# Antibody mutations against a Rap1a immunity protein domain

The target is a Rap1a immunity protein domain-containing protein from Hyphomicrobiales.

Target sequence: MYEIRRISIAAILLAAGLSQPAFSQANVMGVGNLTCKQLIDMGDNEFRTASIISWVGGFASALNMVSMSSGRPVRDLAGIEPEFITKPIVAYCTKYPEKAVFPAIEAFIVRLPEKEFKLPMKP

Starting antibody Fv, numbered sequentially along each chain: VH: EVKLEESGAELVRPGASVTLSCAASGYTFTSSYIHWVKQPPVGGLEWIGTLNPGTGSTAYNQNFKGRATLTADKSSSTAYMELRSLTSEDSAVYYCTREGYDSSTDGSVYYIDYWGQGTSVTVSS VL: DIQMTQSPSSLSASLGGKVTITCQSSQDIIGFIGWYQHKPGKGPRLLIHYTDDLAPDIPSRFSGSGSGRDYSFSISNLEPEDTATYYCLQLLTPPRTFGAGTKLELK

This is the structural model for those sequences.
Amino acid sequence: MYEIRRISIAAILLAAGLSQPAFSQANVMGVGNLTCKQLIDMGDNEFRTASIISWVGGFASALNMVSMSSGRPVRDLAGIEPEFITKPIVAYCTKYPEKAVFPAIEAFIVRLPEKEFKLPMKP
Amino acid sequence: EVKLEESGAELVRPGASVTLSCAASGYTFTSSYIHWVKQPPVGGLEWIGTLNPGTGSTAYNQNFKGRATLTADKSSSTAYMELRSLTSEDSAVYYCTREGYDSSTDGSVYYIDYWGQGTSVTVSS
Amino acid sequence: DIQMTQSPSSLSASLGGKVTITCQSSQDIIGFIGWYQHKPGKGPRLLIHYTDDLAPDIPSRFSGSGSGRDYSFSISNLEPEDTATYYCLQLLTPPRTFGAGTKLELK
Repeated sequence: MYEIRRISIAAILLAAGLSQPAFSQANVMGVGNLTCKQLIDMGDNEFRTASIISWVGGFASALNMVSMSSGRPVRDLAGIEPEFITKPIVAYCTKYPEKAVFPAIEAFIVRLPEKEFKLPMKP
Repeated sequence: EVKLEESGAELVRPGASVTLSCAASGYTFTSSYIHWVKQPPVGGLEWIGTLNPGTGSTAYNQNFKGRATLTADKSSSTAYMELRSLTSEDSAVYYCTREGYDSSTDGSVYYIDYWGQGTSVTVSS
Repeated sequence: DIQMTQSPSSLSASLGGKVTITCQSSQDIIGFIGWYQHKPGKGPRLLIHYTDDLAPDIPSRFSGSGSGRDYSFSISNLEPEDTATYYCLQLLTPPRTFGAGTKLELK
């Protein structure tokens, strides 16, 4: 059963024709698709702050949901203060307005420690 | 005053294990990540791994995965690193460090701000 | 893994002078670099983060610059207390990697 599901996931990726150009054309919406100038131009206010937190938190949570479905470790999102997410991204974007926002979001994600997630056993 | 007090020097034989400790004070122990860093006699510093003392979650440098184990005791505000299967290449000074994510800093949450004094480990045959 | 090539490995300089230390990363680190001072018997001390931002309580005679793969760190108006080993650290992706260090001695 697990082997069949793993094969299906791999077949979907191969069937999508994922070549180097296809991987370079990431389809991203919202804050993760902005340039740093666009993010900074939103202004230093609660709307920009909430937009960053919501997008990054949703993205991190979605990655964890995929990891849980595969029985892989999840990234530790516990106790993260909003400024832990927003301040580094804003600082990066202030220095490099011509660059994309997404690399700073990736930097936040990849630095988080992992914790093991054990799939529930059937009762 | 933030303080990270590390355990004393260790002299161990090849193949043995060692457990180093890092007692934290002056801040809320569970609110910051702890890192461990190796300083060999020559060459640069090497990151070993990260621990969230609040959750027990970890991240390891692949060079140490399987040999290093990071843990914490919340009741004593003490972080630990066990390093196993020691060789002469493991002779080094080992630091524990704190990563700040204090909201009072000016957007600088991803930096290591406090370091212990270091623990010397000597592996000799 | 991102390699950090730091140079020079050692420097001698005069009081009141200026020194510059460089780090080159093996790939673009988009400014995620920190600089540390390390004195014997003590833990390292953060001086600069995010390329050119001074850490709290660090005097402005310490400075940083760079972009892409090429980063520099400078100390002006050198003082006797600046005798130390200095390291760069990339903060973009794990594993976090340091430069090999630069020993600075004042004459």

All structures here are modeled, and the binding effects estimated from them have not been tested experimentally.

Design 1. Mutating heavy-chain tyrosine 110 to leucine and light-chain aspartate 53 to serine is predicted to destabilize the complex greatly. No reliable binding pose emerges. Heavy-chain Tyr110, in CDR-H3, had hydrogen-bonded to the backbone of target Phe84 and rested against Phe84, Pro88, Phe108 and Arg111, while light-chain Asp53 formed a salt bridge with target Lys95. Leucine lacks the ring and hydroxyl, and serine lacks the charge, so either loss could matter.

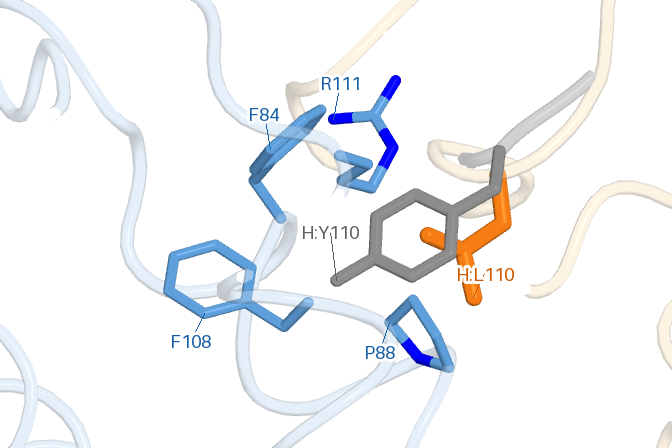
Heavy-chain tyrosine 110 to leucine, laid onto the earlier pose near target Phe84, Pro88, Phe108 and Arg111, with the old side chain gray, the new one orange and target residues blue. These views use one predicted model apiece and draw its polar contacts as dashes; the text follows the consensus of the predictions, so the two can differ.

Design 2. Four light-chain mutations come together: aspartate 28 to tryptophan, isoleucine 30 to leucine, phenylalanine 32 to leucine and arginine 96 to glutamine. The predicted effect is strongly negative, and the antibody's placement becomes uncertain. In CDR-L1, Asp28 had paired with target Lys99, Ile30 touched target Tyr92 and Pro103, and Phe32 covered target Ala107. Disturbing all three may outweigh any relief from removing light-chain Arg96's positive charge beside target Arg111.

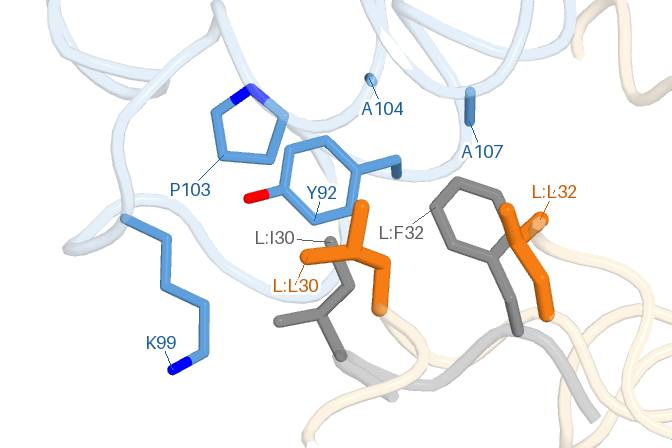
Light-chain isoleucine 30 and phenylalanine 32 to leucine, overlaid on the earlier pose beside target Tyr92, Pro103 and Ala107.

Design 3. Changing heavy-chain tyrosine 101 to phenylalanine and threonine 105 to valine is predicted to stabilize the complex. Where heavy-chain Tyr101 touched only target Phe84, phenylalanine also reaches Glu83, Lys87 and Pro88. Heavy-chain Val105 grazes target Lys87, whereas threonine had no lasting contact. Both mutations remove a hydroxyl, which may let CDR-H3 settle against the nonpolar parts of this helix. Both carry forward in the new running best.

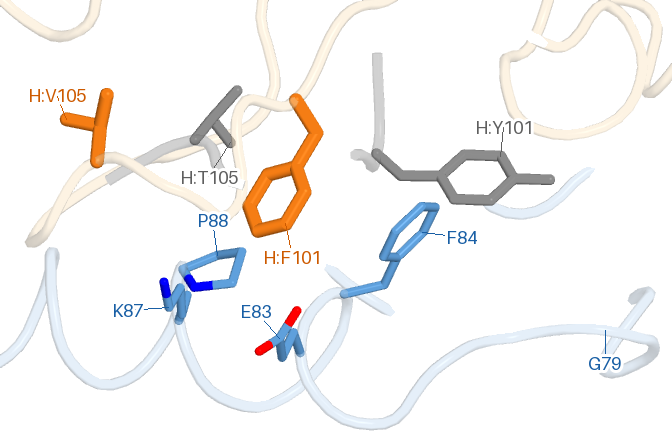
Heavy-chain tyrosine 101 to phenylalanine and threonine 105 to valine, near target Glu83, Phe84, Lys87 and Pro88.

Design 4. With heavy-chain serine 57 to threonine and phenylalanine 101 to arginine, the predicted effect is large and negative. The model finds no dependable pose. Heavy-chain Ser57, in CDR-H2, had hydrogen-bonded to target Asp76 while touching Pro113 and Lys115, and threonine's extra methyl might crowd that spot. Arginine replaces the ring that lay on target Phe84 and Pro88, but this design cannot separate the two effects.

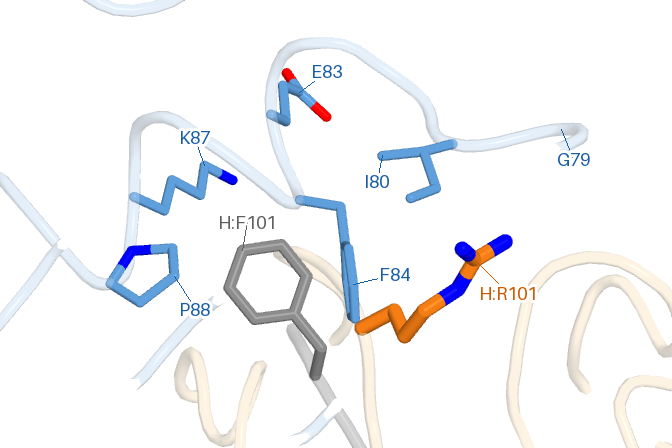
Heavy-chain phenylalanine 101 to arginine, with target Glu83, Phe84, Lys87 and Pro88.

Design 5. Heavy-chain tyrosine 33 to phenylalanine and tyrosine 110 to phenylalanine join light-chain isoleucine 30 to leucine and phenylalanine 32 to lysine. The set is predicted to destabilize the complex markedly. The antibody shifts, and heavy-chain Phe33 adds target Phe84, Arg111 and Leu112 to its Pro113 contact. However, heavy-chain Phe110 loses the hydrogen bond to target Phe84, and light-chain Leu30 leaves target Tyr92 and Pro103. Light-chain Lys32, like its predecessor, only brushes target Ala107. Heavy-chain Asn52 and Thr55 also lose their hydrogen bonds to target Asp76. The extra packing apparently cannot repay these losses.

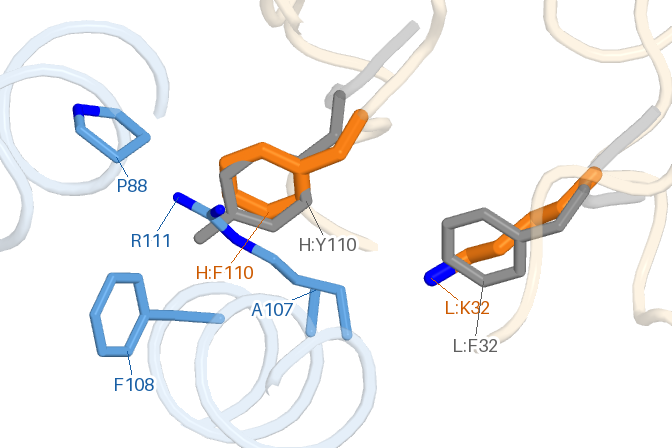
Heavy-chain tyrosine 110 to phenylalanine and light-chain phenylalanine 32 to lysine, with the old antibody laid onto the new pose near target Pro88, Ala107, Phe108 and Arg111.

Design 6. The mutations are heavy-chain threonine 58 to isoleucine and tyrosine 110 to arginine. Their predicted effect is severely negative, leaving no trustworthy pose. Heavy-chain Thr58 had bonded to target Glu114 backbone to backbone, which isoleucine could in principle preserve. The likelier problem is replacing the heavy-chain Tyr110 ring with a positive charge beside target Arg111.

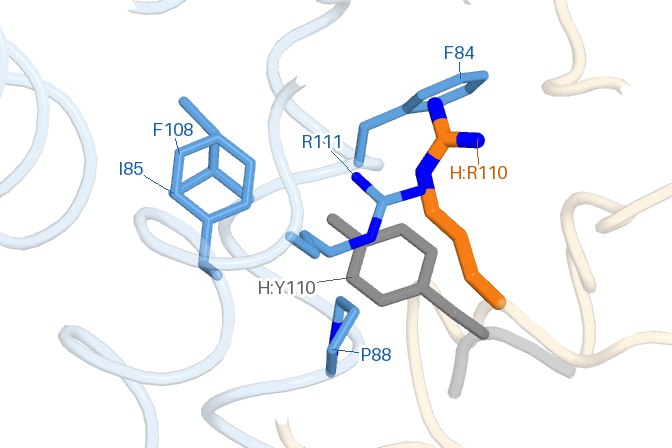
Heavy-chain tyrosine 110 to arginine, overlaid on the earlier pose among target Phe84, Pro88, Phe108 and Arg111.

Design 7. Taking heavy-chain glutamate 99 to aspartate and serine 108 to arginine is predicted to destabilize the complex substantially. The binding pose is unresolved. Heavy-chain Glu99 had formed a salt bridge with target Arg111, and aspartate keeps the charge with less reach. Heavy-chain Ser108 only skimmed target Lys87, Pro88 and Ala91, where a long, positive side chain may meet crowding and repulsion.

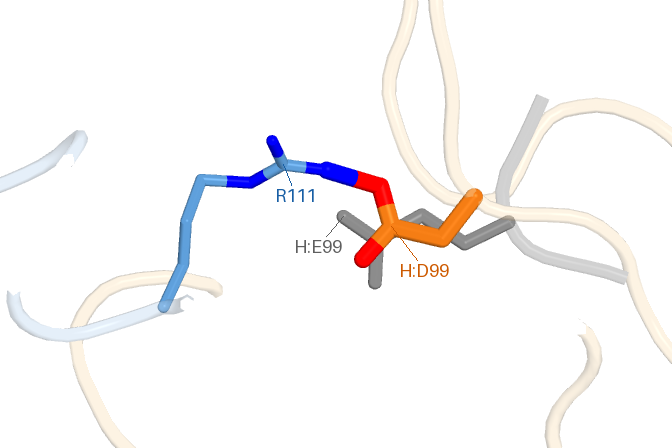
Heavy-chain glutamate 99 to aspartate, beside target Arg111.

Design 8. For heavy-chain glycine 54 to arginine and light-chain threonine 93 to glutamate, the predicted effect is positive. Heavy-chain Arg54 rests against target Gly79, giving CDR-H2 a contact that glycine lacked. Light-chain Glu93 touches target Val110 more lightly than threonine did. The added contact may help, but these small changes do not fully explain the gain. This design becomes the running best.

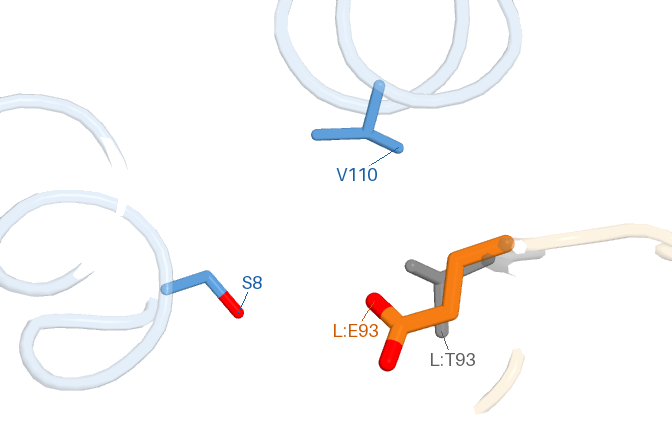
Light-chain threonine 93 to glutamate, near target Ser8 and Val110.

Design 9. Heavy-chain phenylalanine 101 to arginine, serine 103 to lysine and serine 108 to glycine accompany light-chain glutamate 93 to threonine. The predicted effect is sharply negative, with no convincing pose. Heavy-chain Phe101 and Ser103 had both touched target Glu83 and Lys87, the serine through a backbone hydrogen bond to Lys87. Two new positive charges near that lysine, plus a flexible glycine, could unsettle CDR-H3. The light-chain reversal restores a previously tolerated residue.

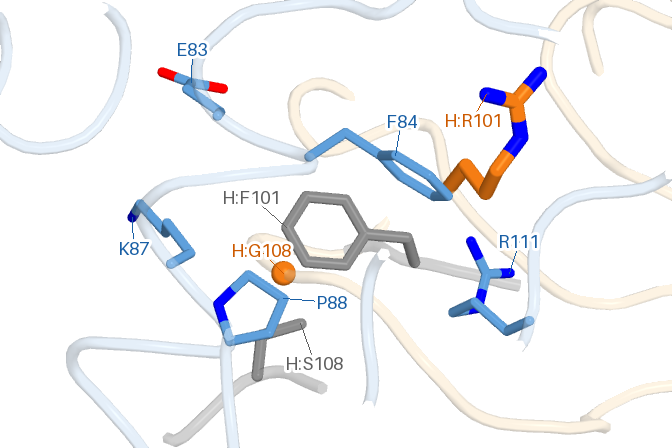
Heavy-chain phenylalanine 101 to arginine and serine 108 to glycine, laid onto the earlier pose near target Glu83, Phe84, Lys87 and Pro88.

Design 10. Together, heavy-chain threonine 55 to isoleucine and threonine 58 to glycine are predicted to destabilize the complex greatly. The antibody can no longer be placed with confidence. Isoleucine cannot supply the hydroxyl that heavy-chain Thr55 offered target Asp76, and glycine may loosen the backbone that paired with target Glu114.

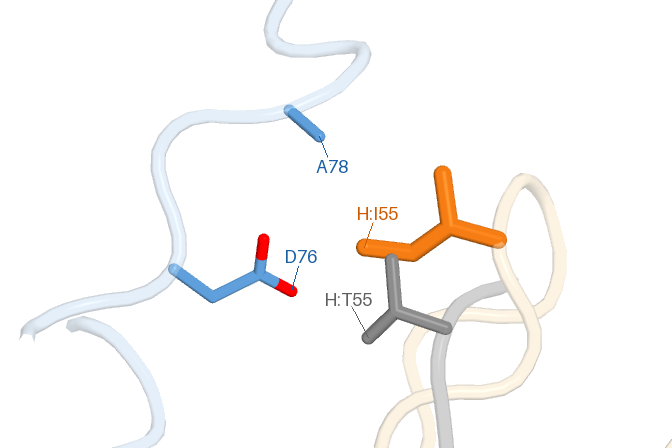
Heavy-chain threonine 55 to isoleucine, near target Asp76 and Ala78.

Design 11. Heavy-chain glutamate 99 to threonine and light-chain tyrosine 50 to arginine have a large negative predicted effect. No credible pose results. Threonine gives up the salt bridge to target Arg111. Light-chain Tyr50, in CDR-L2, had lain against target Tyr92 and Lys95, and arginine might repel that lysine.

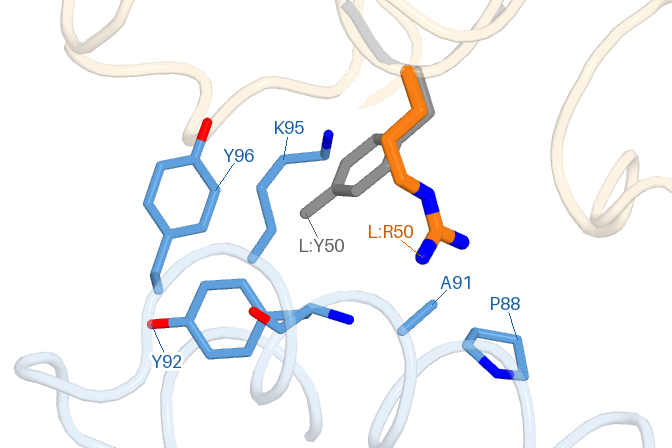
Light-chain tyrosine 50 to arginine, overlaid on the earlier pose by target Ala91, Tyr92, Lys95 and Tyr96.

Design 12. This design combines heavy-chain serine 57 to threonine, glutamate 99 to aspartate and serine 108 to glycine with light-chain glutamate 93 to arginine. It is predicted to destabilize the complex severely, and its pose is uncertain. The serine hydrogen bond to target Asp76 and the salt bridge to target Arg111 are both at risk, while the other two positions had only faint contacts. All three heavy-chain mutations appeared in earlier unfavorable designs, though never alone.

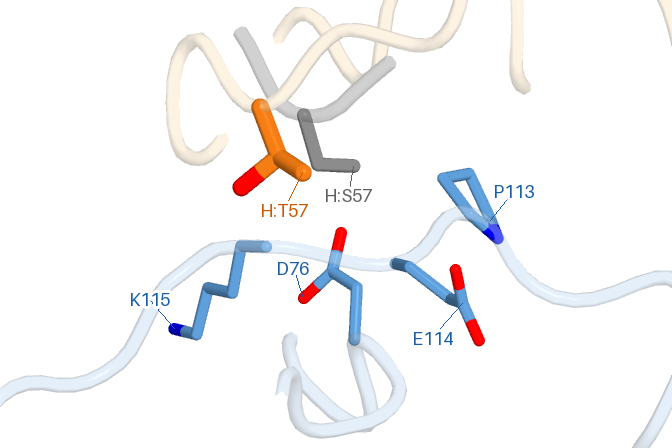
Heavy-chain serine 57 to threonine, among target Asp76, Pro113, Glu114 and Lys115.

Design 13. When heavy-chain tyrosine 110 to arginine is paired with light-chain tyrosine 50 to asparagine, the predicted effect is strongly negative. The model settles on no reliable arrangement. One ring had covered target Phe84, Pro88, Phe108 and Arg111, and the other target Tyr92 and Lys95. Polar replacements probably suit these broad packing surfaces poorly.

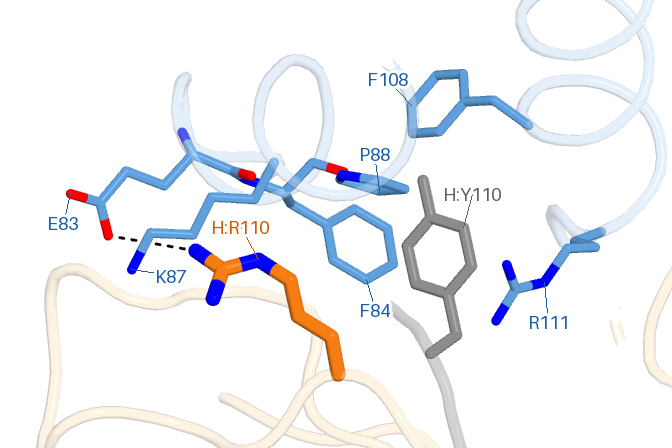
Heavy-chain tyrosine 110 to arginine, with target Phe84, Pro88, Phe108 and Arg111.

Design 14. The light chain takes glutamine 27 to glutamate, phenylalanine 32 to tyrosine, leucine 91 to methionine and arginine 96 to tyrosine. These are predicted to stabilize the complex. Light-chain Glu27 and Met91 replace residues without lasting contacts, gaining a salt bridge to target Arg6 and a backbone hydrogen bond to target Arg111, respectively. Light-chain Tyr32 keeps a ring on target Ala107, and light-chain Tyr96 removes the like charge beside target Arg111. Light-chain Asp28 and Glu93 also engage target Arg6. Better charge matching plausibly contributes, and all four mutations enter the running best.

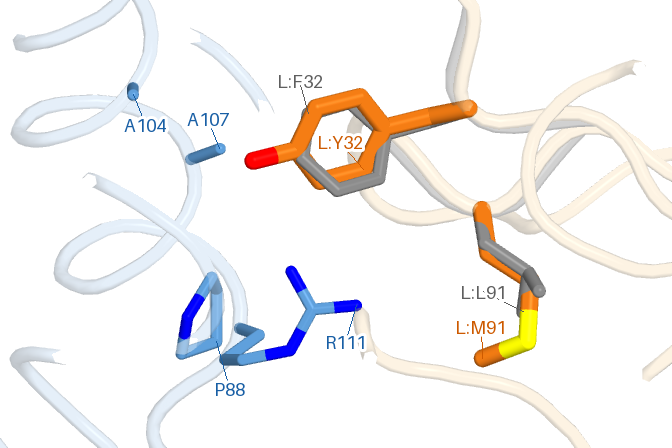
Light-chain phenylalanine 32 to tyrosine and leucine 91 to methionine, near target Ala107 and Arg111.

Design 15. Heavy-chain threonine 55 to proline, alanine 59 to glycine and serine 108 to glutamate come with light-chain tyrosine 50 to phenylalanine. The predicted effect is negative. Heavy-chain Pro55 still touches target Asp76, but the hydrogen bonds from heavy-chain positions 55 and 52 disappear, while contacts at 59 and 108 stay faint. Light-chain Phe50 keeps its packing and adds target Tyr96 and a backbone hydrogen bond to target Lys95, which also regains its salt bridge with light-chain Asp53. The losses at target Asp76 seem to outweigh these gains.

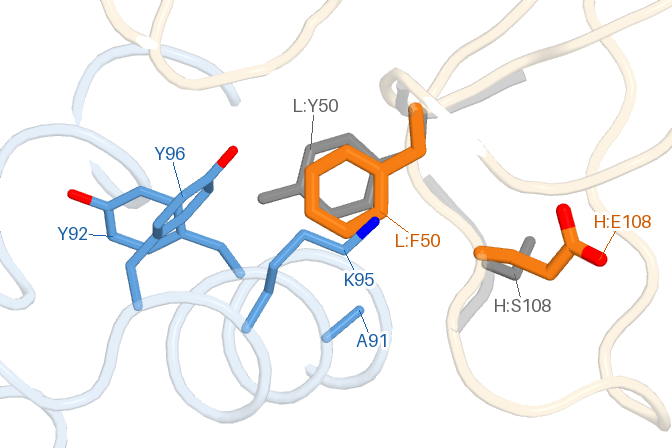
Light-chain tyrosine 50 to phenylalanine and heavy-chain serine 108 to glutamate, with target Ala91, Tyr92, Lys95 and Tyr96.

Design 16. Mutating heavy-chain serine 108 to leucine and light-chain threonine 51 to methionine is predicted to destabilize the complex markedly. No dependable pose remains. The serine only grazed target Lys87, Pro88 and Ala91, and the threonine target Tyr96, so lost contacts explain little. Larger side chains may crowd the interface or distort the loops.

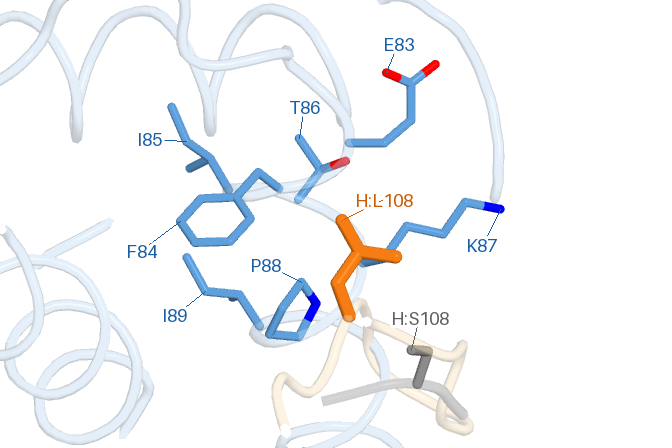
Heavy-chain serine 108 to leucine, laid onto the earlier pose near target Phe84, Lys87 and Pro88.

Design 17. Heavy-chain phenylalanine 101 to arginine and light-chain glutamate 27 to glutamine have an essentially neutral predicted effect. Arginine retains only the target Phe84 contact, and glutamine drops the salt bridge to target Arg6. Heavy-chain Glu99 loses its salt bridge, and Ser103 and Tyr110 their hydrogen bonds, while heavy-chain Val109 gains target Phe84 and light-chain Ser67 gains target Tyr96. The contacts do not explain why so much loss is tolerated. Arginine's acceptance here suggests that its companion mutations mattered in designs 4 and 9. The running best is unchanged.

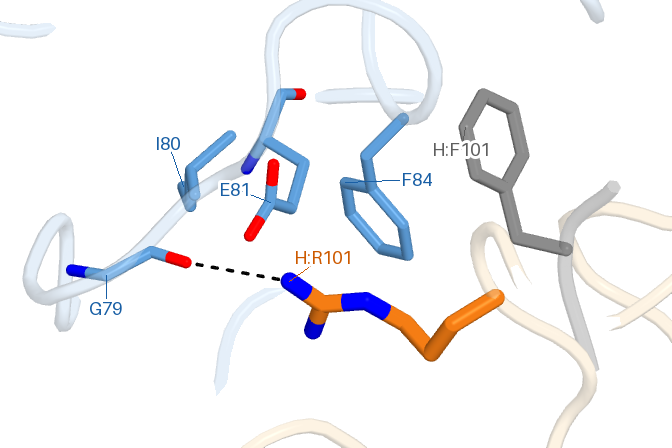
Heavy-chain phenylalanine 101 to arginine, with the old antibody laid onto the new pose near target Gly79, Ile80, Glu81 and Phe84.

Design 14 is the overall best, combining its mutations with those of designs 3 and 8. It has a confidently modeled interface and is predicted to be far more favorable than the start.

Final sequence: VH: EVKLEESGAELVRPGASVTLSCAASGYTFTSSYIHWVKQPPVGGLEWIGTLNPRTGSTAYNQNFKGRATLTADKSSSTAYMELRSLTSEDSAVYYCTREGFDSSVDGSVYYIDYWGQGTSVTVSS VL: DIQMTQSPSSLSASLGGKVTITCQSSEDIIGYIGWYQHKPGKGPRLLIHYTDDLAPDIPSRFSGSGSGRDYSFSISNLEPEDTATYYCLQMLEPPYTFGAGTKLELK

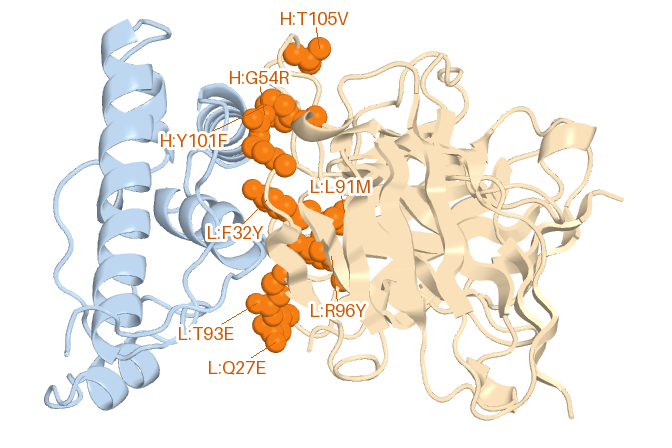
The whole final complex, with the target pale blue, the antibody pale orange and side chains that differ from the start as orange spheres.

The predictions favor an aromatic core over target Phe84, Pro88 and Phe108, supplied by heavy-chain Tyr110 and Phe101. Every design replacing that tyrosine fares far worse, whereas position 101 can tolerate arginine. Target Asp76 appears to want small hydrogen-bond donors, namely heavy-chain Asn52, Thr55 and Ser57, alongside the backbone pairing of heavy-chain Thr58 with target Glu114. On the light chain, the models favor Ile30 against target Tyr92 and Pro103, and rings at positions 32 and 50 against target Ala107 and Tyr92, respectively.

Around this core, the favored design answers positive charges with acids. Heavy-chain Glu99 meets target Arg111, and heavy-chain Asp106 meets target Lys87. Light-chain Glu27 and Glu93 meet target Arg6, light-chain Asp28 meets target Lys99, and light-chain Asp52 meets target Lys95.

The predictions argue against stripping donors from target Asp76, placing positive charge beside target Arg111, shortening heavy-chain Glu99 or replacing heavy-chain Ser108. Because every design changes several residues at once, these preferences remain inferences from combinations.